Nanobody design against a UPF0033 domain-containing protein

A glutamate stands out on one helix of this UPF0033 domain-containing protein, a turn away from a methionine and close to a strand bearing a run of serines. The binder is a 114-residue nanobody, numbered sequentially rather than by an antibody scheme. All structures and outcomes here are computed, and none comes from an experiment.

Target sequence: MAEANEELDVRGLNCPQPILRLRVGLKKIKPGQVLQVIATDPGSTRDIMTFCEQTDNTLLSSSQEAGNYIFFIQKD

Starting nanobody: QVQLVESGGGLVQVGGSLRLSCVVSGSISSFYAMGWYRQAPGKRREMVADIKQLGGTKYAGSVKGRFTISRDNAKKTSYLQMNNVKPEDTGVYYCRLRSLGDYWGQGTQVTVSS

Backbone model:
Amino acid sequence: MAEANEELDVRGLNCPQPILRLRVGLKKIKPGQVLQVIATDPGSTRDIMTFCEQTDNTLLSSSQEAGNYIFFIQKD
Amino acid sequence: QVQLVESGGGLVQVGGSLRLSCVVSGSISSFYAMGWYRQAPGKRREMVADIKQLGGTKYAGSVKGRFTISRDNAKKTSYLQMNNVKPEDTGVYYCRLRSLGDYWGQGTQVTVSS
Repeated sequence: MAEANEELDVRGLNCPQPILRLRVGLKKIKPGQVLQVIATDPGSTRDIMTFCEQTDNTLLSSSQEAGNYIFFIQKD
Repeated sequence: QVQLVESGGGLVQVGGSLRLSCVVSGSISSFYAMGWYRQAPGKRREMVADIKQLGGTKYAGSVKGRFTISRDNAKKTSYLQMNNVKPEDTGVYYCRLRSLGDYWGQGTQVTVSS
């Protein structure tokens, strides 16, 4: 079971706020560490996947649970 | 359960080419990143190349322009095309898979000879 080093809760926020908060949250962790992100904006999956593909961060997991979108992101 | 099997290692002459393959077997999620690392004698294991789920790539500076990583998601396979190899490319090459788990292969030896 994967564990996150930090958690970021962006539920209730809409584009572009989840990505803006994600950038800030990733500054709180070191290379190799994992940030868990919880969002409710249905566009978050596409936005986070694109962000990770274009930056030095790697999306490890994308899932949905009870209306929440849950992501585990590793800083490269 | 999850296993990574490297192949394609061996002896190659300076300036030559070699293609490494890594096949993932077992039950994994459909979302994962794959990479290649290497370890030369007396040195620490270092990242060589990485490829993310949607094809985004990253390379060590020492291999940019010479090595190419790719993936075939249908076959759960990653490839490392090594061109214009140099003596410093000698080492054991390890496949890595990152998902909710972090998995490594057993390694395949690459030896560059003059």

Each candidate is made from the baseline, the best design so far, and compared with it. The starting nanobody has no reliably modelled placement on the target.

The first candidate combines L54Y and G55M in CDR2, where the old residues have no assignable contacts. The pair is predicted to compromise affinity and is dropped. The placement stays uncertain, so the structure offers no explanation.

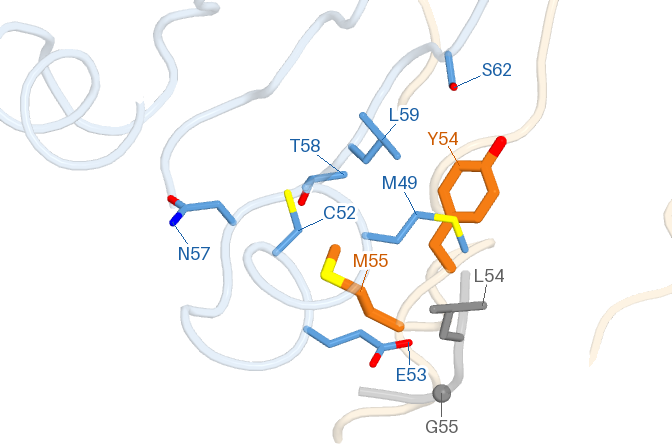
L54Y and G55M near target Met49 and Glu53, with old side chains in gray, new ones in orange and target residues in blue. Each close-up shows one of several predicted models, with close polar atoms joined by dashes; the text counts only contacts that most of the models share.

L54F changes the same leucine alone, again with no known contacts to start from. Relative to the baseline, it is expected to be detrimental to binding. No dependable pose emerges to show why the aromatic ring fares worse.

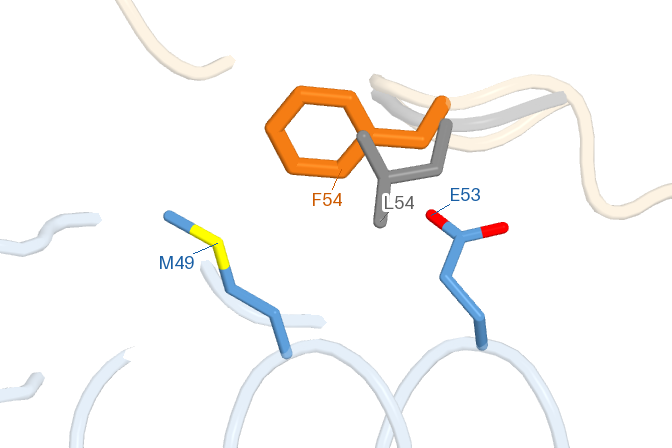
L54F near target Met49 and Glu53.

F31G in CDR1 comes with G56T in CDR2, both at positions whose contacts are undefined. The computed call on binding is favorable, and the pair enters the baseline. The nanobody now has a credible placement. Its Gly31 forms a backbone-to-backbone hydrogen bond with target Ser61, while its Thr56 rests against target Glu53 and hydrogen bonds to it through both backbone and side chain. Removing a ring may let CDR1 approach the strand, and the new hydroxyl suits a carboxylate, but neither mutation can be credited separately.

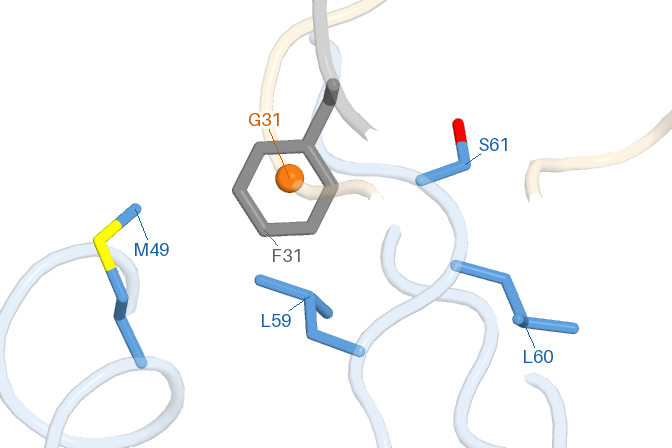
F31G beside target Met49, Leu59, Leu60 and Ser61.

L54K replaces a CDR2 leucine that now lies against target Met49 and Glu53, with a backbone hydrogen bond to the glutamate. The mutation is predicted to compromise affinity severely. The pose becomes unreliable. Although a lysine might seem a good partner for glutamate, this spot probably needs nonpolar contact with the methionine more than a charge.

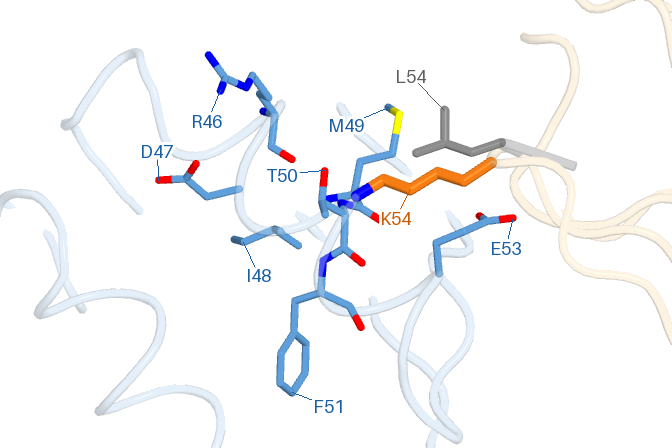
L54K laid onto the baseline pose, near target Met49, Thr50 and Glu53.

A33E alters a CDR1 alanine that only grazes target Thr58 and Leu59. It is expected to be highly detrimental to binding, and the model no longer settles on a placement. There may be too little room here for a longer side chain, especially one whose charge needs water or a partner.

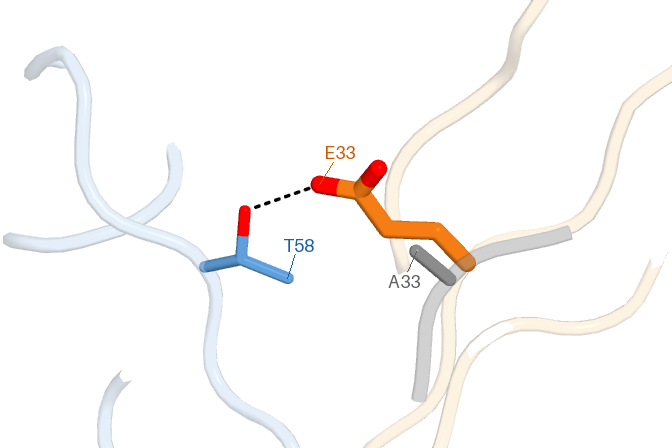
A33E beside target Thr58.

L100R changes a CDR3 leucine that sits against target Ser61 and Phe72. The computed call is strongly favorable, and the mutation is carried forward. The arginine keeps both contacts, reaches target Met1 and forms a backbone-to-backbone hydrogen bond with target Ala2. Its long aliphatic stem can plausibly do the leucine's packing while the loop engages the target's N terminus. No salt bridge appears.

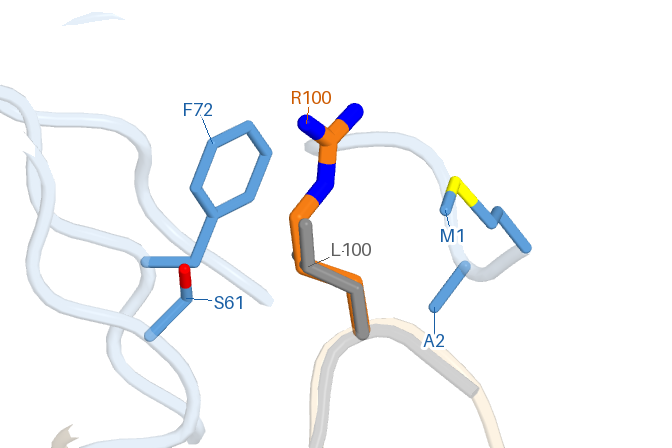
L100R among target Met1, Ala2, Ser61 and Phe72.

G31I puts a branched side chain on the CDR1 glycine whose backbone bonds to target Ser61. The mutation is predicted to weaken affinity sharply. The placement turns uncertain, perhaps because isoleucine hinders the loop's close approach to the strand.

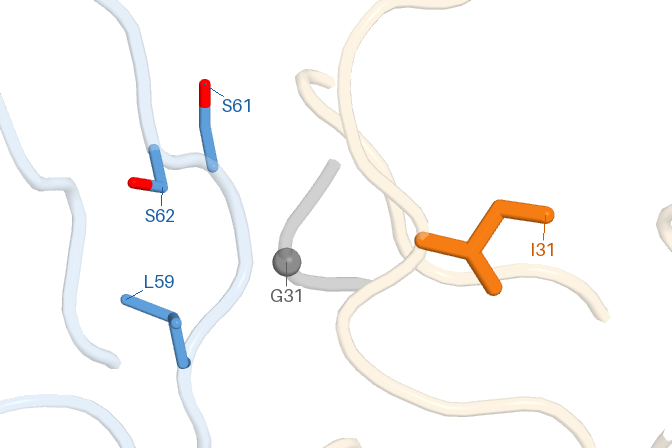
G31I laid onto the baseline pose, near target Leu59, Ser61 and Ser62.

K52N and G55D are tried together in CDR2. The binder's Lys52 hydrogen bonds to the backbone of target Cys52, Thr55 and Asn57, leans on Glu53 and forms a salt bridge with Asp76, while the binder's Gly55 just brushes that glutamate. The pair is expected to be very detrimental to binding, and no trustworthy pose remains. Asparagine lacks the lysine's reach and charge, and aspartate would bring a negative charge near the target's glutamate. Either could be responsible.

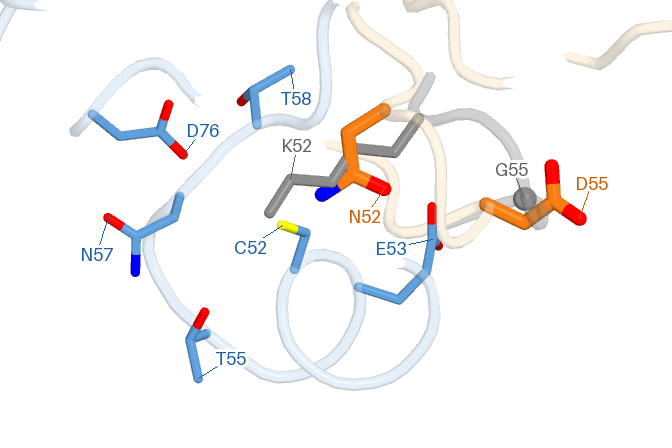
K52N and G55D laid onto the baseline pose, near target Cys52, Glu53, Thr55, Asn57 and Asp76.

The next candidate pairs G31I with Q53F. The binder's Gly31 bonds to target Ser61, and its Gln53, in CDR2, touches target Met49 and makes a backbone hydrogen bond to target Glu53. The computed call is unfavorable. This time a pose holds, with the isoleucine lying along target residues Leu59 to Ser62. The phenylalanine keeps the backbone bond but not the methionine contact. Binder Arg98 gains contact with target Thr58 and a salt bridge to Asp76, but binder residues 29, 30 and 31 all lose their hydrogen bonds to the strand. The added packing apparently does not make up for those losses.

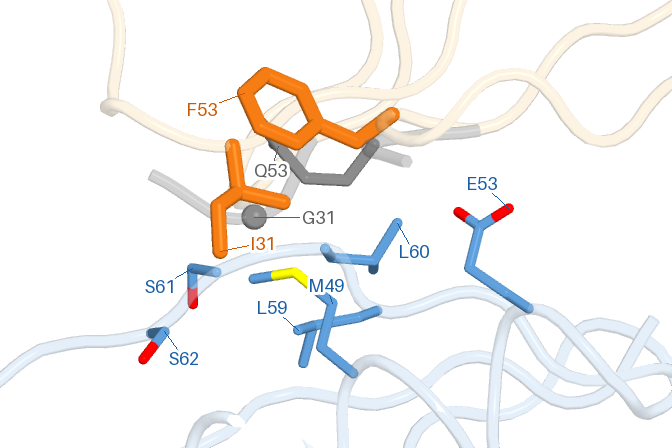
G31I and Q53F near target Met49, Glu53 and Leu59 through Ser62.

Q53Y alone replaces the same glutamine, with its contacts to target Met49 and Glu53. The mutation is predicted to boost affinity greatly and joins the baseline. Tyrosine keeps both interactions, while binder Ser29 and Gly31 lose their hydrogen bonds to target Ser61. The contacts do not explain so large a gain, though an aromatic ring may fit against the methionine better than a flexible amide does.

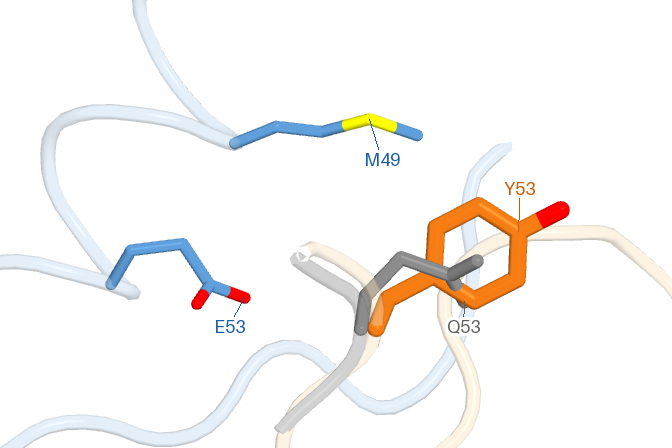
Q53Y beside target Met49 and Glu53.

T56G and R100L restore two starting residues. The binder's Thr56 bonds to target Glu53 through backbone and side chain, and its Arg100 bonds to target Ala2 while resting on Ser61 and Phe72. The pair is expected to be detrimental to binding. Glycine retains only the backbone bond, and leucine touches all three of the arginine's partners without bonding to Ala2. The missing hydrogen bonds are a plausible cause, though their shares cannot be separated.

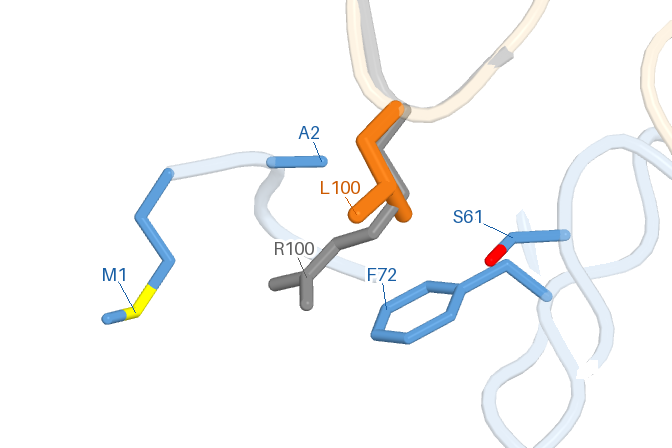
R100L among target Met1, Ala2, Ser61 and Phe72.

G31N is combined with Y53Q. The binder's Gly31 now only skims target Met49 and the strand, while its Tyr53 lies on Met49 and bonds to target Glu53. The computed call is strongly unfavorable. The asparagine meets target Leu59 and Ser61 and bonds to the backbone of Ser62, but binder Ser30 loses its own backbone bond there, and the glutamine hardly reaches the helix. Binder Thr56 gains packing on target Glu53, and binder Arg98 a salt bridge to Asp76, without rescuing the candidate. Losing the tyrosine probably matters, given its earlier effect alone.

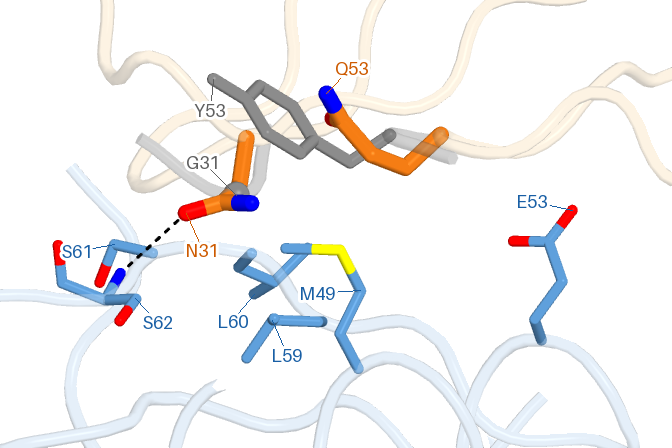
G31N and Y53Q near target Met49, Glu53, Leu59, Ser61 and Ser62.

A33F revisits the alanine in light contact with target Thr58 and Leu59. The mutation is predicted to compromise affinity heavily. The ring presses on Thr58, while binder Arg98 picks up target Leu60 and loses its hydrogen bond to Gln74. Since both a charged and a nonpolar replacement fare badly, size is the likeliest problem.

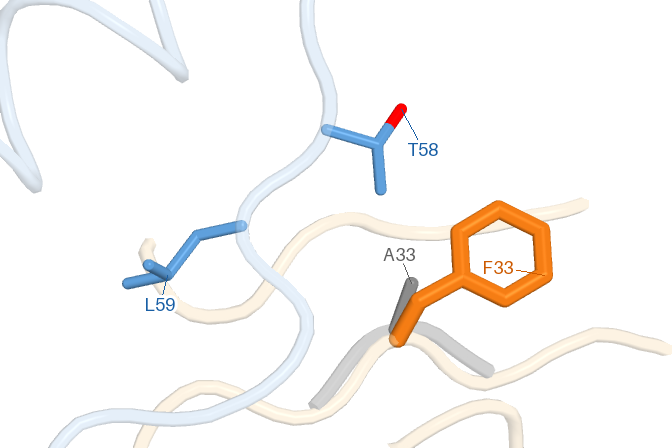
A33F beside target Thr58 and Leu59.

S30Y and S99L change two binder serines. Ser30 in CDR1 pairs its backbone with that of target Ser62, and Ser99 in CDR3 hydrogen bonds to the backbone of target Leu60. Together the mutations are expected to be highly detrimental to binding. The tyrosine preserves the backbone pairing, but the leucine cannot replace the hydroxyl's bond and scarcely contacts Leu60. That makes S99L the more likely cause.

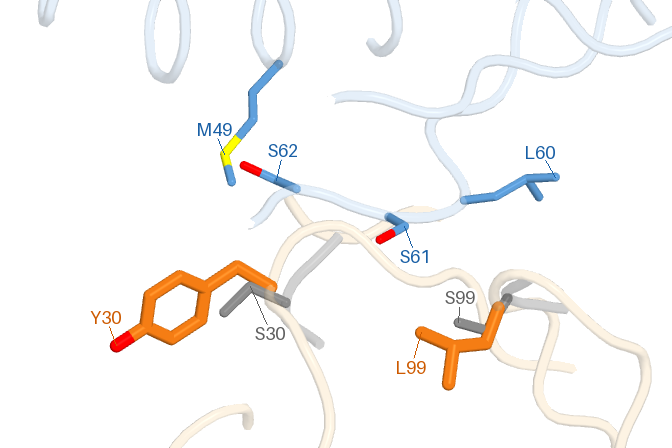
S30Y and S99L near target Met49, Leu60, Ser61 and Ser62.

S30A accompanies R98H. The binder's Ser30 has its backbone bond to target Ser62, and its Arg98, in CDR3, lies on target Thr58 and hydrogen bonds to Gln74. The computed call is strongly unfavorable, and the placement becomes doubtful. Alanine could in principle keep a backbone bond, whereas histidine is shorter than arginine and mostly uncharged, so suspicion falls on R98H without being confirmed.

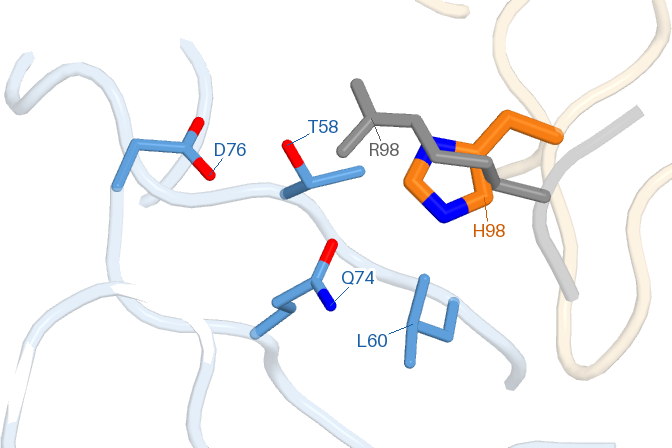
R98H near target Thr58, Leu60, Gln74 and Asp76.

S30Q alone changes the serine paired with target Ser62. The mutation is predicted to leave affinity about the same, and the baseline stands. Glutamine makes the same backbone bond, which suggests that the side chain matters little here.

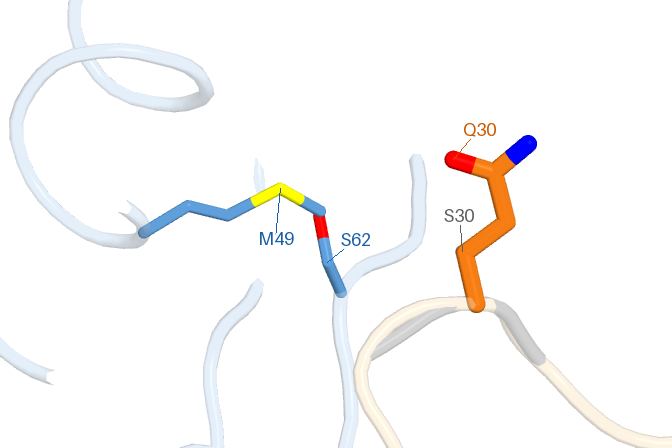
S30Q near target Met49 and Ser62.

S30T and S99T add a methyl group to each of the serines that bond to target Ser62 and Leu60. The pair is expected to be neutral for binding and is not kept. Both bonds survive, and binder Thr30 adds another to the Ser62 backbone without evident benefit. Threonine presumably serves at position 99 because it retains the hydroxyl.

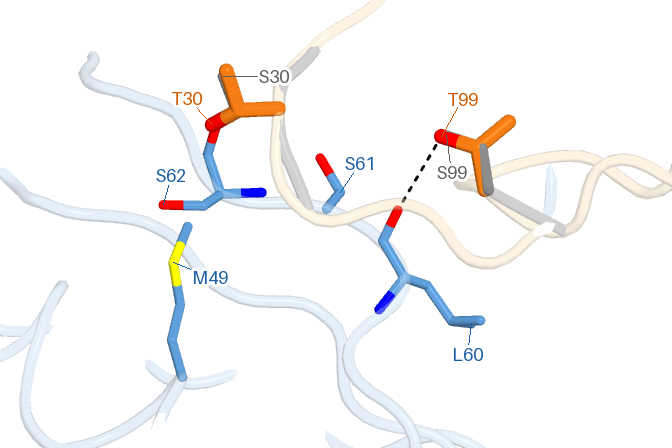
S30T and S99T near target Met49, Leu60, Ser61 and Ser62.

G55R is paired with S99L. The binder's Gly55 now makes a backbone hydrogen bond to target Glu53, and its Ser99 bonds to target Leu60. The computed call is strongly unfavorable. Both bonds disappear, and the new side chains only graze those partners. New hydrogen bonds from binder Ser29 and Ser30 to the strand, and a salt bridge from binder Arg98 to target Asp76, do not compensate. Either mutation could be at fault, although S99L recurs from an earlier large loss.

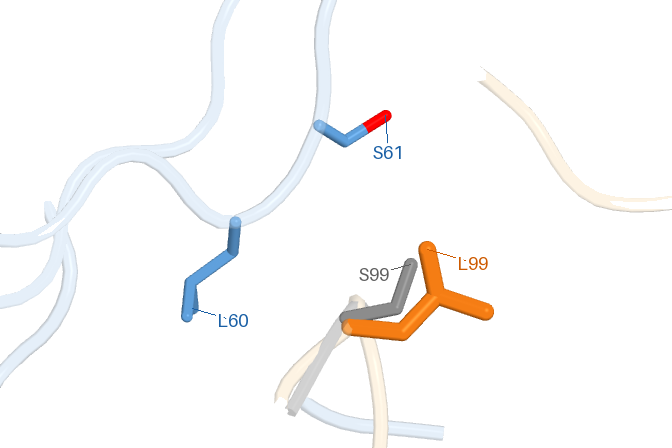
S99L beside target Leu60 and Ser61.

The best design overall carries F31G, Q53Y, G56T and L100R. It has a confidently modelled interface and is predicted to bind far better than the starting nanobody.

Final nanobody: QVQLVESGGGLVQVGGSLRLSCVVSGSISSGYAMGWYRQAPGKRREMVADIKYLGTTKYAGSVKGRFTISRDNAKKTSYLQMNNVKPEDTGVYYCRLRSRGDYWGQGTQVTVSS

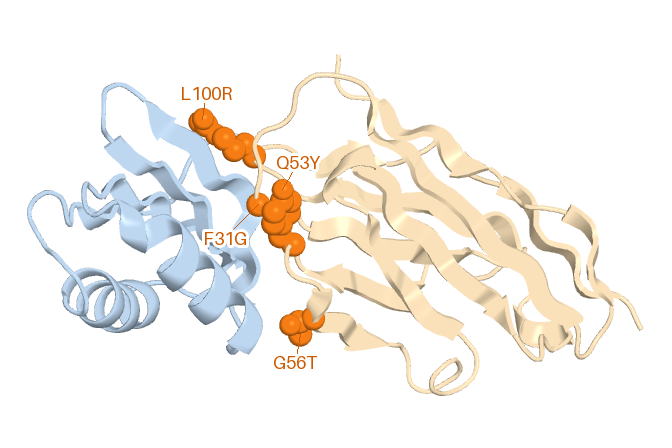
The final complex, with the target in pale blue, the binder in pale orange and the side chains that differ from the start as orange spheres.

The predictions favor a CDR2 that surrounds target Glu53 with backbone hydrogen bonds from binder residues 53 to 56, supplemented by the hydroxyl of Thr56. Binder Tyr53 and Leu54 cover target Met49, and binder Lys52 reaches the backbone at the end of the helix. Along the target's strand, they favor a backbone pairing from binder position 30 to Ser62, which tolerates serine, glutamine or threonine, and a small hydroxyl side chain at 99 for the backbone of Leu60. Arginine suits binder position 98, against target Thr58 and Gln74, and position 100, against target Ala2, Ser61 and Phe72.

The predictions argue for keeping binder positions 31 and 33 small and for avoiding lysine or an aromatic ring at 54. They also favor keeping the binder's Gly55, Lys52 and Arg98 and avoiding leucine at 99, though that evidence comes only from paired mutations. Extra contacts elsewhere, including a salt bridge from binder Arg98 to target Asp76, do not make up for disturbing this hydrogen-bond network in the modelled complexes.